The target is glutathione S-transferase 2 isoform X1 from Parasteatoda tepidariorum.

Target sequence: MPIDLYMHPMSSPCRAVLITAEQLGIKFNKKIVDVLTGEQFTPEYMKINPQHCVPTINDDGFFLWESRAILKYLVNQYAPNSLLYPKNPKIRATVDRLLYFDIDVLYKAQQEVLYPTISKGETADSEKQEAYKKALEYLEMFLSKTAYVAGNSVTIADYSILASITSTEVC

Starting nanobody, numbered sequentially along the chain: QVQLQESGGGLVQAGGSLRLSCVASGRLDGGYSMVWFRQAPGKERKFVAAIYREIIKYAESVKGRFTISRDNAKNTVHLQMNSLKPEDTAVYYCHSHVYPTRDSYWGKGTQVTVSS

Predicted complex (target, then binder):
């Protein structure tokens, strides 16, 4: 039975889930959520995800959101030996650290630059622009040491970070 | 902080018209979605219409009868409801949000009652 993926095509976190699933050979039943016009606030969607965000999956009654948690779940559940999320504890901890870097440093800083532009037509202040530049400098430093962010093989950290830096939320 | 206030509800005979307004007390620029929902007695709240920049969307049950519009100068969104039917009877709620994770706001609702 295919996993339901509640998503919007312009969402970068949804893109990370799609890229990872493609590499794992996982097919989704894609259910578009019109997040620009408020579909996520309907009672129907709030029963699925009370935090009203995308991506959300339904795997035979198991509901999960947060793209970075979904990435781990897909590997653990459907391809537990995949090197996209290696089992070695030191390598896995490094992947996890980079997923936290992505959400709390890189993606957060990017959103703080993009949100004033998207919602208000304003340039983000210089402090936010510097935070985003610094986040990109950290990423460059990581990639100067290894071919991929967590080492010499691609992992879910690479797909999550790639999705973040290629954001399509700007219209 | 944005507060939303609906007005324009009331009692109307089937086939009649009403115009709802939603006034925002905070700054709402073109980056906010404005959405109308409605809740009929004993039923769950349902989407009616939305406006986000140039994008307008309607529920199938109201297409051709309802028109949503936005007056940015007054921070106001209107819902023109024509050819009203008894099944349009509901409390109508105004809602505003900014994707992806910005704050969202709900009005208190305005009652629309359509008699046969």
């Amino acid at each position: 039975m295919p996993i339901d993926l509640y998503m919007h095509p312009m969402s970068s976190p949804c893109r990370a889930v799609l890229i990872t699933a493609e590499q794992l050979g996982i097919k989704f039943n894609k259910k578009i959520v019109d997040v620009l016009t408020g579909e996520q606030f309907t009672p129907e969607y709030m029963k699925i995800n009370p935090q009203h965000c995308v991506p959300t999956i339904n795997d035979d009654g198991f509901f999960l959101w947060e793209s970075r948690a979904i990435l781990k779940y897909l590997v653990n559940q459907y391809a537990p030996n995949s090197l996209l999320y290696p089992k070695n504890p030191k390598i896995r901890a490094t992947v996890d650290r980079l997923l936290y870097f992505d959400i709390d440093v890189l993606y957060k800083a990017q959103q703080e630059v993009l949100y004033p532009t998207i919602s208000k037509g304003e340039t983000a202040d210089s402090e936010k622009q510097e935070a985003y530049k610094k986040a990109l400098e950290y990423l460059e430093m990581f990639l100067s040491k290894t071919a991929y962010v967590a080492g010499n093989s691609v992992t879910i950290a690479d797909y999550s970070i790639l999705a973040s830096i290629t954001s399509t939320e700007v219209c | 902080q944005v507060q939303l206030q609906e007005s324009g509800g009331g009692l109307v005979q089937a086939g009649g018209s009403l115009r709802l307004s939603c006034v925002a007390s905070g700054r709402l620029d073109g980056g906010y979605s404005m959405v109308w929902f409605r809740q009929a007695p004993g039923k769950e709240r349902k989407f009616v219409a939305a406006i986000y920049r140039e994008i307008i969307k309607y529920a199938e049950s109201v297409k051709g009868r309802f028109t949503i519009s936005r007056d940015n100068a007054k921070n106001t969104v209107h819902l023109q409801m024509n050819s009203l039917k008894p099944e349009d009877t509901a409390v109508y709620y105004c809602h505003s949000h900014v994707y992806p994770t910005r704050d969202s706001y709900w009005g208190k609702g305005t009652q629309v009652t359509v008699s046969s």

Nothing here is measured: all structures and effects on binding are computed predictions.

## Trial 1: A50K/K57T/Y99N

What does A50K/K57T/Y99N, spanning CDR2 and CDR3, do to the starting nanobody?

Predicted binding is greatly reduced. In the parent sequence, meaning the best design so far, Ala50 rests on target Thr37 and Lys57 forms a salt bridge with target Asp34. Tyr99 hydrogen-bonds to target Ser11 and lies against Val35, Leu36 and Val54. The variant has no reliable pose, and no single mutation can be blamed.

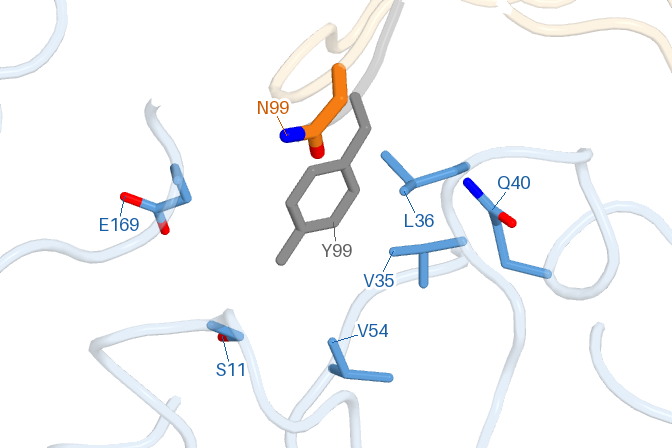
Y99N is overlaid on the parent pose near target Ser11, Val35 and Leu36, with the old side chain gray, the new one orange and target residues blue. Here and below, any dashes link polar atoms that lie close in one sampled model; only those that persist from model to model count as bonds in the text.

## Trial 2: G31A/Y99K/R102M

How does the binder fare with G31A/Y99K/R102M?

It scores far below the parent sequence. Neither Gly31 in CDR1 nor Arg102 in CDR3 has a steady target contact, which casts suspicion on putting charged lysine at Tyr99's largely nonpolar site. That remains an inference, since three residues change and the variant cannot be placed with confidence.

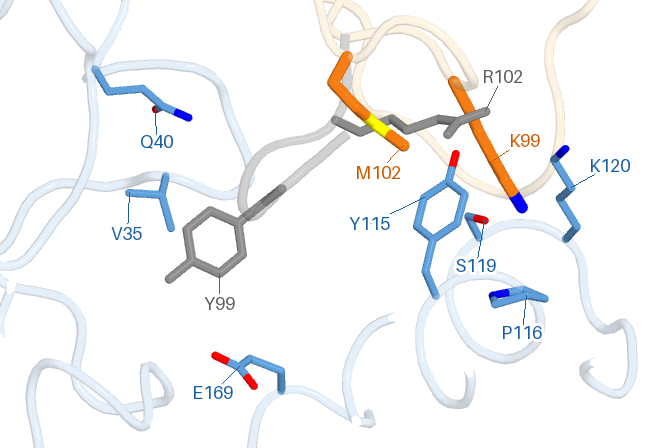
Y99K and R102M are overlaid on the parent pose near target Val35, Gln40 and Tyr115.

## Trial 3: Y99G

What if Y99G simply removes the tyrosine side chain?

The mutation is expected to reduce affinity. Glycine can replace neither the hydroxyl that reaches target Ser11 nor the ring that meets Val35, Leu36 and Val54, and it may loosen CDR3. The new pose is uncertain, but this single change suggests that Tyr99 contributes.

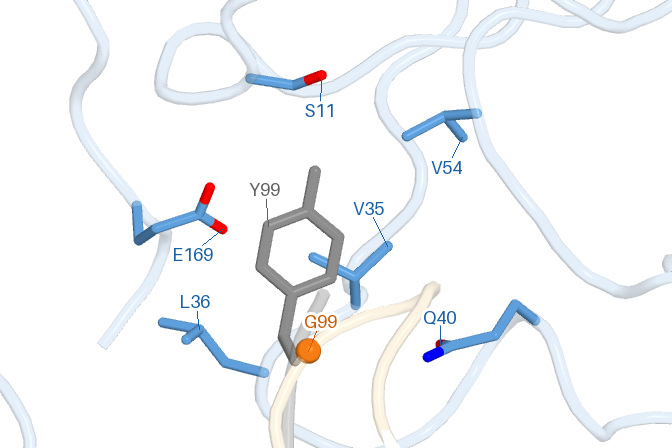
Y99G is shown with target Ser11, Val35, Leu36 and Val54.

## Trial 4: A50G

What comes of deleting one methyl group from CDR2 with A50G?

Predicted binding is reduced. That methyl sits against target Thr37 in the parent sequence. Losing a small nonpolar contact or gaining backbone flexibility could explain the result, though there is no dependable pose to check.

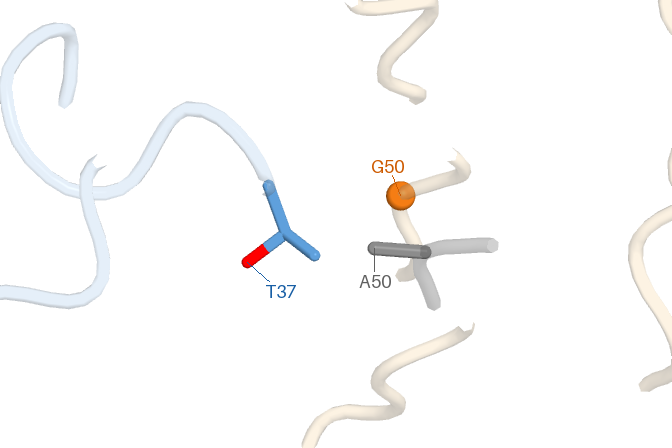
A50G is shown beside target Thr37.

## Trial 5: A50T/Y52M/Y99I

How does A50T/Y52M/Y99I, which replaces two aromatic rings and an alanine, compare?

It is predicted to diminish binding sharply. Three contacting residues change together: Ala50 at target Thr37, Tyr52 at target Leu36, and Tyr99, whose hydrogen bond isoleucine cannot make. The resulting arrangement is unclear, as is each mutation's share in the loss.

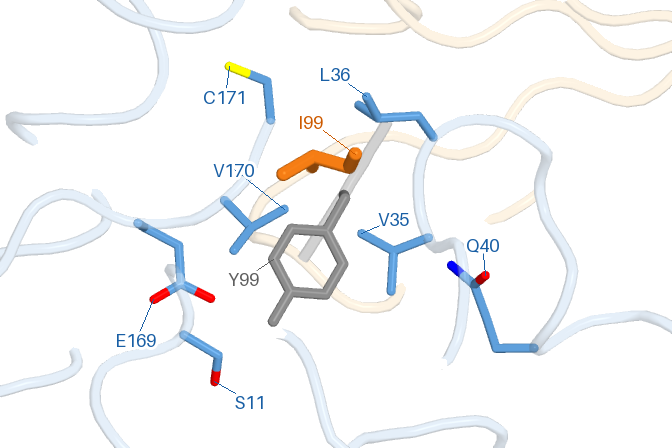
Y99I is shown with target Ser11, Val35 and Leu36.

## Trial 6: R53F

What happens when R53F trades a CDR2 charge for an aromatic ring?

The variant scores far below the parent sequence. Arg53 only grazes target Cys171, and the variant has no trustworthy pose, so the contacts do not explain a loss this large.

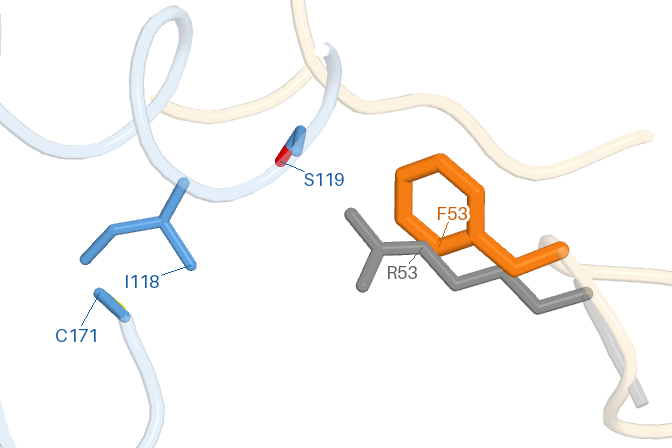
R53F is shown with target Ile118, Ser119 and Cys171.

## Trial 7: Y52H

What does a smaller ring in CDR2, through Y52H, do?

Predicted binding is greatly improved, and Y52H joins the parent sequence. Histidine keeps tyrosine's contact with target Leu36. Elsewhere, binder Tyr32 gains a hydrogen bond to target Tyr115, and binder Tyr32 and Val98 both reach target Ser119, while Tyr99 lets go of target Ser11 and Leu36. The smaller ring may allow the nanobody to settle closer to the helix carrying Tyr115.

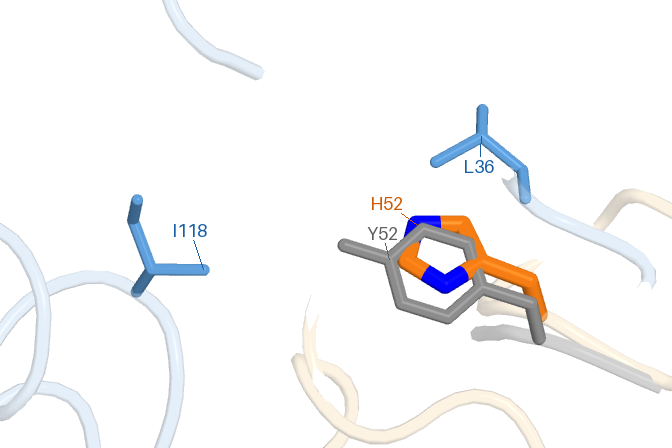
Y52H is shown with target Leu36 and Ile118.

## Trial 8: V98N

How does CDR3 take a polar side chain in V98N?

This mutation is expected to reduce affinity. Val98 nestles against target Tyr115, Ile118 and Ser119, whereas asparagine only brushes Tyr115. Binder Tyr32 and Thr101 also lose contacts with this helix. New hydrogen bonds, from Arg45 to the target Phe41 backbone and from His97 to target Gln40, apparently do not compensate.

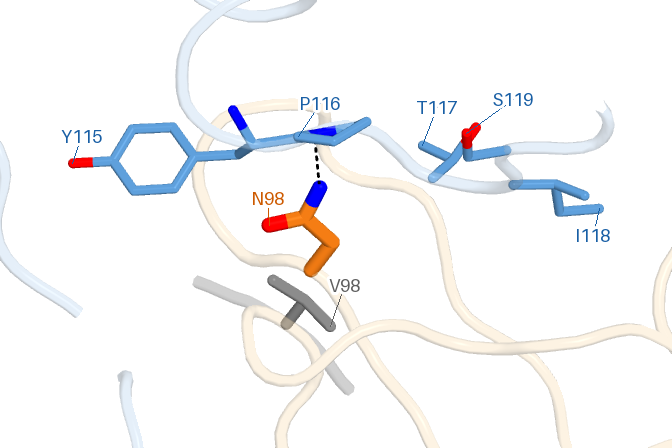
V98N is shown with target Tyr115, Ile118 and Ser119.

## Trial 9: Y32R/K57W/R102Q

What follows when Y32R/K57W/R102Q redistributes charge across all three CDRs?

Predicted binding falls steeply. Neutral replacements cannot keep the salt bridges from Lys57 to target Asp34 and from Arg102 to target Glu66. Tyr32, which hydrogen-bonds to target Tyr115, is replaced too. Any of these changes could matter, and the variant's position on the target is unresolved.

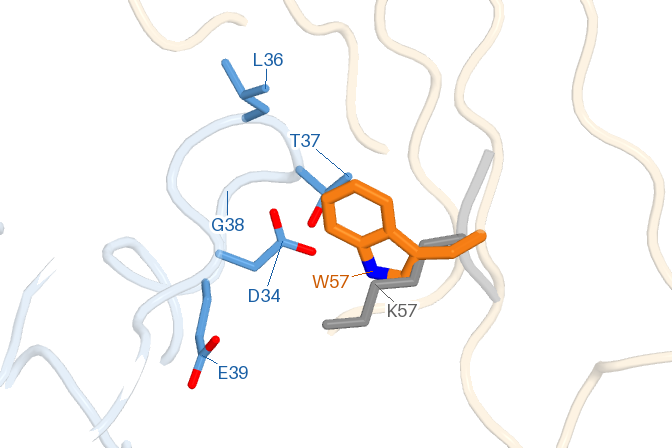
K57W is overlaid on the parent pose near target Asp34, Leu36 and Thr37.

## Trial 10: G31L

What is the effect of adding a nonpolar side chain to CDR1 with G31L?

Predicted binding is essentially unchanged, so the parent sequence stays. Gly31 skims target Ile118 and Ser119, and leucine finds no lasting contact. Nearby gains and losses seem to cancel: Tyr32 exchanges target Tyr115 and Ser119 for Ile118, while Pro100 picks up target Tyr115.

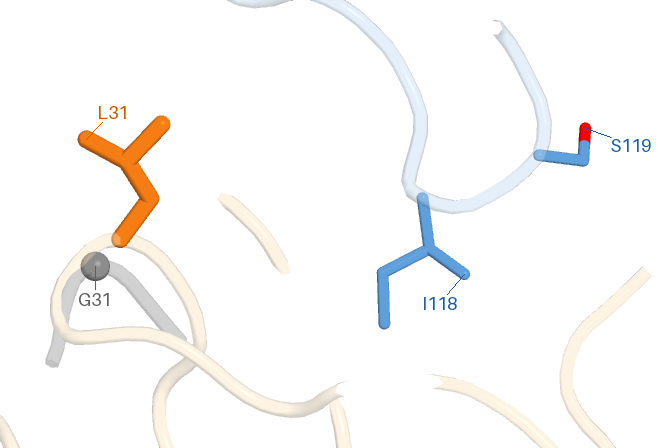
G31L is shown with target Ile118 and Ser119.

## Trial 11: G31L/V98N/P100W

How do two earlier mutations behave alongside a new tryptophan in G31L/V98N/P100W?

Together they are predicted to boost binding, and all three are kept. Where Pro100 hardly reaches the target, Trp100 spreads across its Met10, Leu36, Tyr115 and Ile118. Leu31 now lies along target Tyr115, Ile118 and Ser119. Binder Asn98 and Asp29 both hydrogen-bond to Tyr115, taking over from Tyr32.

Alone, G31L is neutral and V98N unfavorable, so the broad indole ring may create an arrangement that suits them. P100W is not tested separately, however, and the credit belongs to the combination.

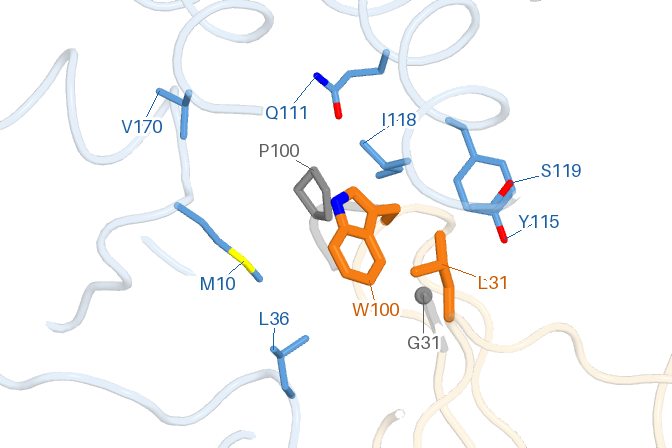
P100W and G31L are shown with target Met10, Leu36, Tyr115 and Ile118.

## Trial 12: S104Y

What does enlarging a CDR3 serine through S104Y do?

It is expected to enhance affinity and is carried forward. Serine touches target Phe41, while tyrosine keeps that contact and extends to the target's own His52. With no other contacts changing, added packing against these two rings is the likely reason.

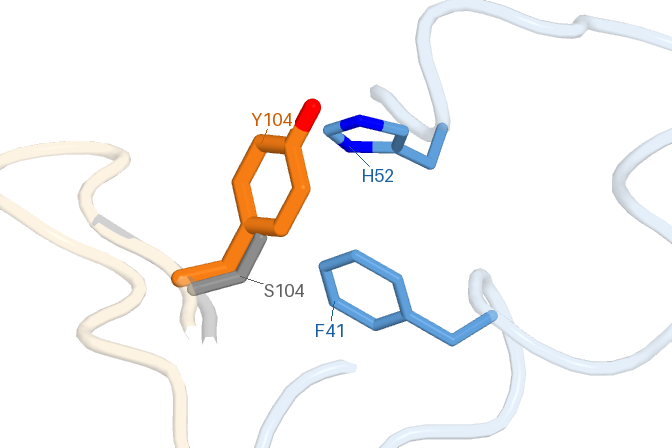
S104Y is shown with target Phe41 and His52.

## Trial 13: H52R

What if H52R makes binder position 52 long and positively charged?

The variant scores far below the parent sequence. Arginine leaves target Leu36 for Cys171, and binder His97 loses its hydrogen bond to target Gln40, although it gains contact with Thr37. Taken with Y52H, this suggests that a compact ring suits the space beside Leu36.

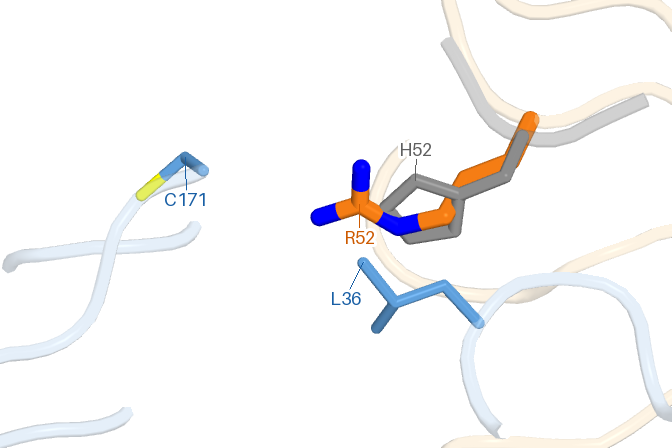
H52R is shown with target Leu36 and Cys171.

## Trial 14: I55L/N98L/Y104R

Where does I55L/N98L/Y104R leave the design?

Predicted binding is strongly reduced. Ile55 in CDR2 has only glancing contact with target Leu36 and Thr37. Leucine at 98 cannot reproduce asparagine's hydrogen bond to target Tyr115, and Arg104 lacks the ring that meets target Phe41 and His52. Both are plausible costs, but neither is isolated and the pose is in doubt.

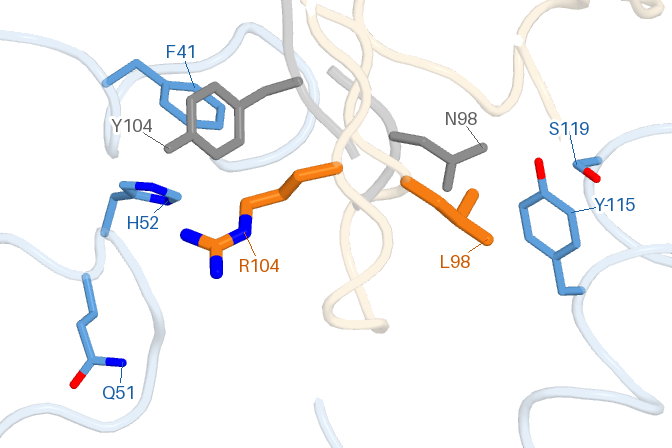
Y104R and N98L are shown with target Phe41, His52 and Tyr115.

## Trial 15: A50V

How does position 50 respond to the branched side chain of A50V?

The mutation is predicted to diminish binding greatly. Valine still meets target Thr37, but contacts shift elsewhere. Despite some new packing, Ser33 loses its hydrogen bond to the target Leu36 backbone, Asp29 loses its bond to target Tyr115, and Leu31 leaves target Ile118. Since glycine also scores below alanine, this site seems to favor a single methyl group.

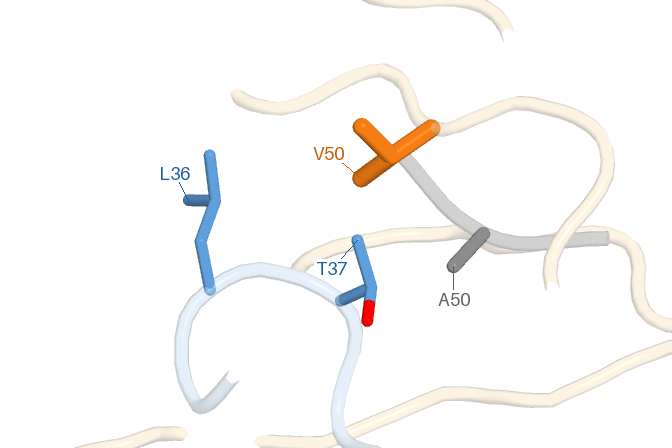
A50V is shown with target Leu36 and Thr37.

## Trial 16: S33E

What happens when S33E brings a negative charge into CDR1?

A large drop in affinity is predicted. Ser33 hydrogen-bonds to the backbone of target Leu36. Glutamate lacks its hydroxyl and is probably too long for so close an approach, though no reliable pose confirms this.

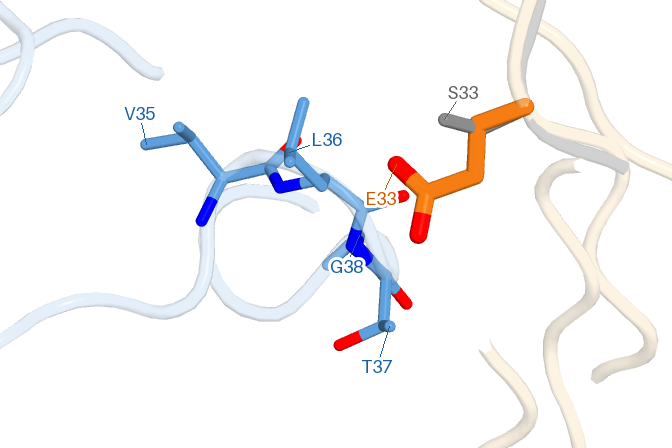
S33E is overlaid on the parent pose near target Val35, Leu36 and Thr37.

## Trial 17: S33T

And what about S33T, which keeps the hydroxyl and adds a methyl?

It scores below the parent sequence. Threonine preserves the backbone hydrogen bond and adds packing against target Leu36, but His97 loses its bond to target Gln40. Even modest bulk here may disturb the neighboring fit.

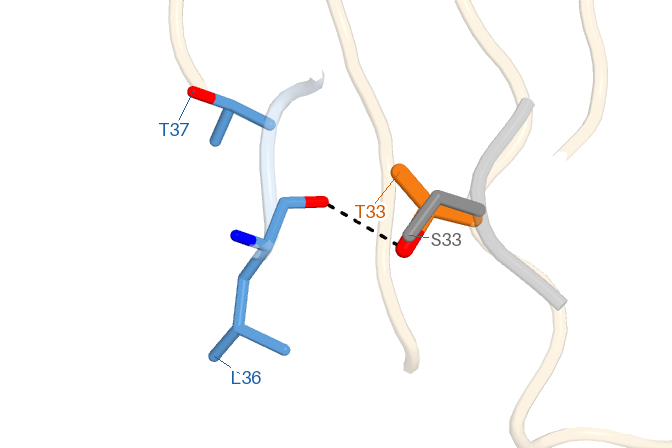
S33T is shown with target Leu36 and Thr37.

## Trial 18: H95W

What does H95W, a larger ring at the base of CDR3, bring?

Predicted binding is greatly reduced. Tryptophan retains histidine's contact with target Phe41 and adds Gly38. However, framework Phe37 parts from target Phe41 and Thr42, and His97 loses its hydrogen bond to the target Val35 backbone. The indole appears to crowd out its neighbors.

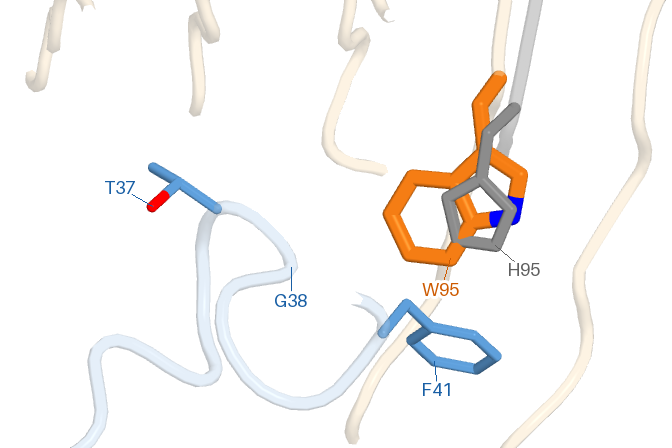
H95W is shown with target Thr37, Gly38 and Phe41.

## The resulting design

Which design comes out best?

It carries G31L/Y52H/V98N/P100W/S104Y, scores far above the starting nanobody and has a confidently predicted interface.

Final sequence: QVQLQESGGGLVQAGGSLRLSCVASGRLDGLYSMVWFRQAPGKERKFVAAIHREIIKYAESVKGRFTISRDNAKNTVHLQMNSLKPEDTAVYYCHSHNYWTRDYYWGKGTQVTVSS

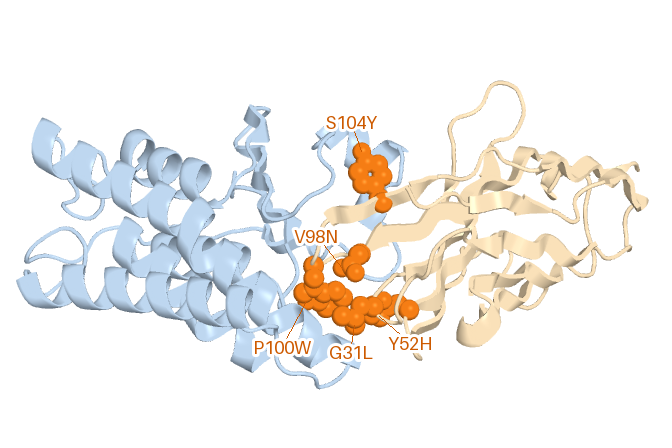
The whole final complex is shown with the target pale blue, the binder pale orange and the side chains of G31L/Y52H/V98N/P100W/S104Y as orange spheres.

## What the predictions favor

What does this target want from a binder?

Along the target loop from Asp34 to Thr37, the predictions favor closely fitted binder residues: a small hydroxyl at Ser33, a methyl at Ala50 and a compact ring at His52. Lys57 supplies a positive partner for target Asp34, and aromatic Tyr99 covers target Met10 and Val35.

Around target Phe41, they favor a cluster of binder rings: Phe37, His95, His97, Tyr104 and Trp106. His97 also hydrogen-bonds to target Gln40 and the Val35 backbone, while framework Glu44 pairs with target Lys47.

At the target helix bearing Tyr115, Ile118 and Ser119, they favor nonpolar bulk from Leu31 and Trp100 in combination with hydrogen bonds from Asp29 and Asn98. Arg53, which ends up bonded to the target Ile118 backbone, is preferred to phenylalanine.

The predictions argue against extra bulk at binder positions 33, 50, 52 and 95, and against stripping Ala50 or Tyr99 down to glycine. A new contact deserves caution when it costs the neighboring residues theirs.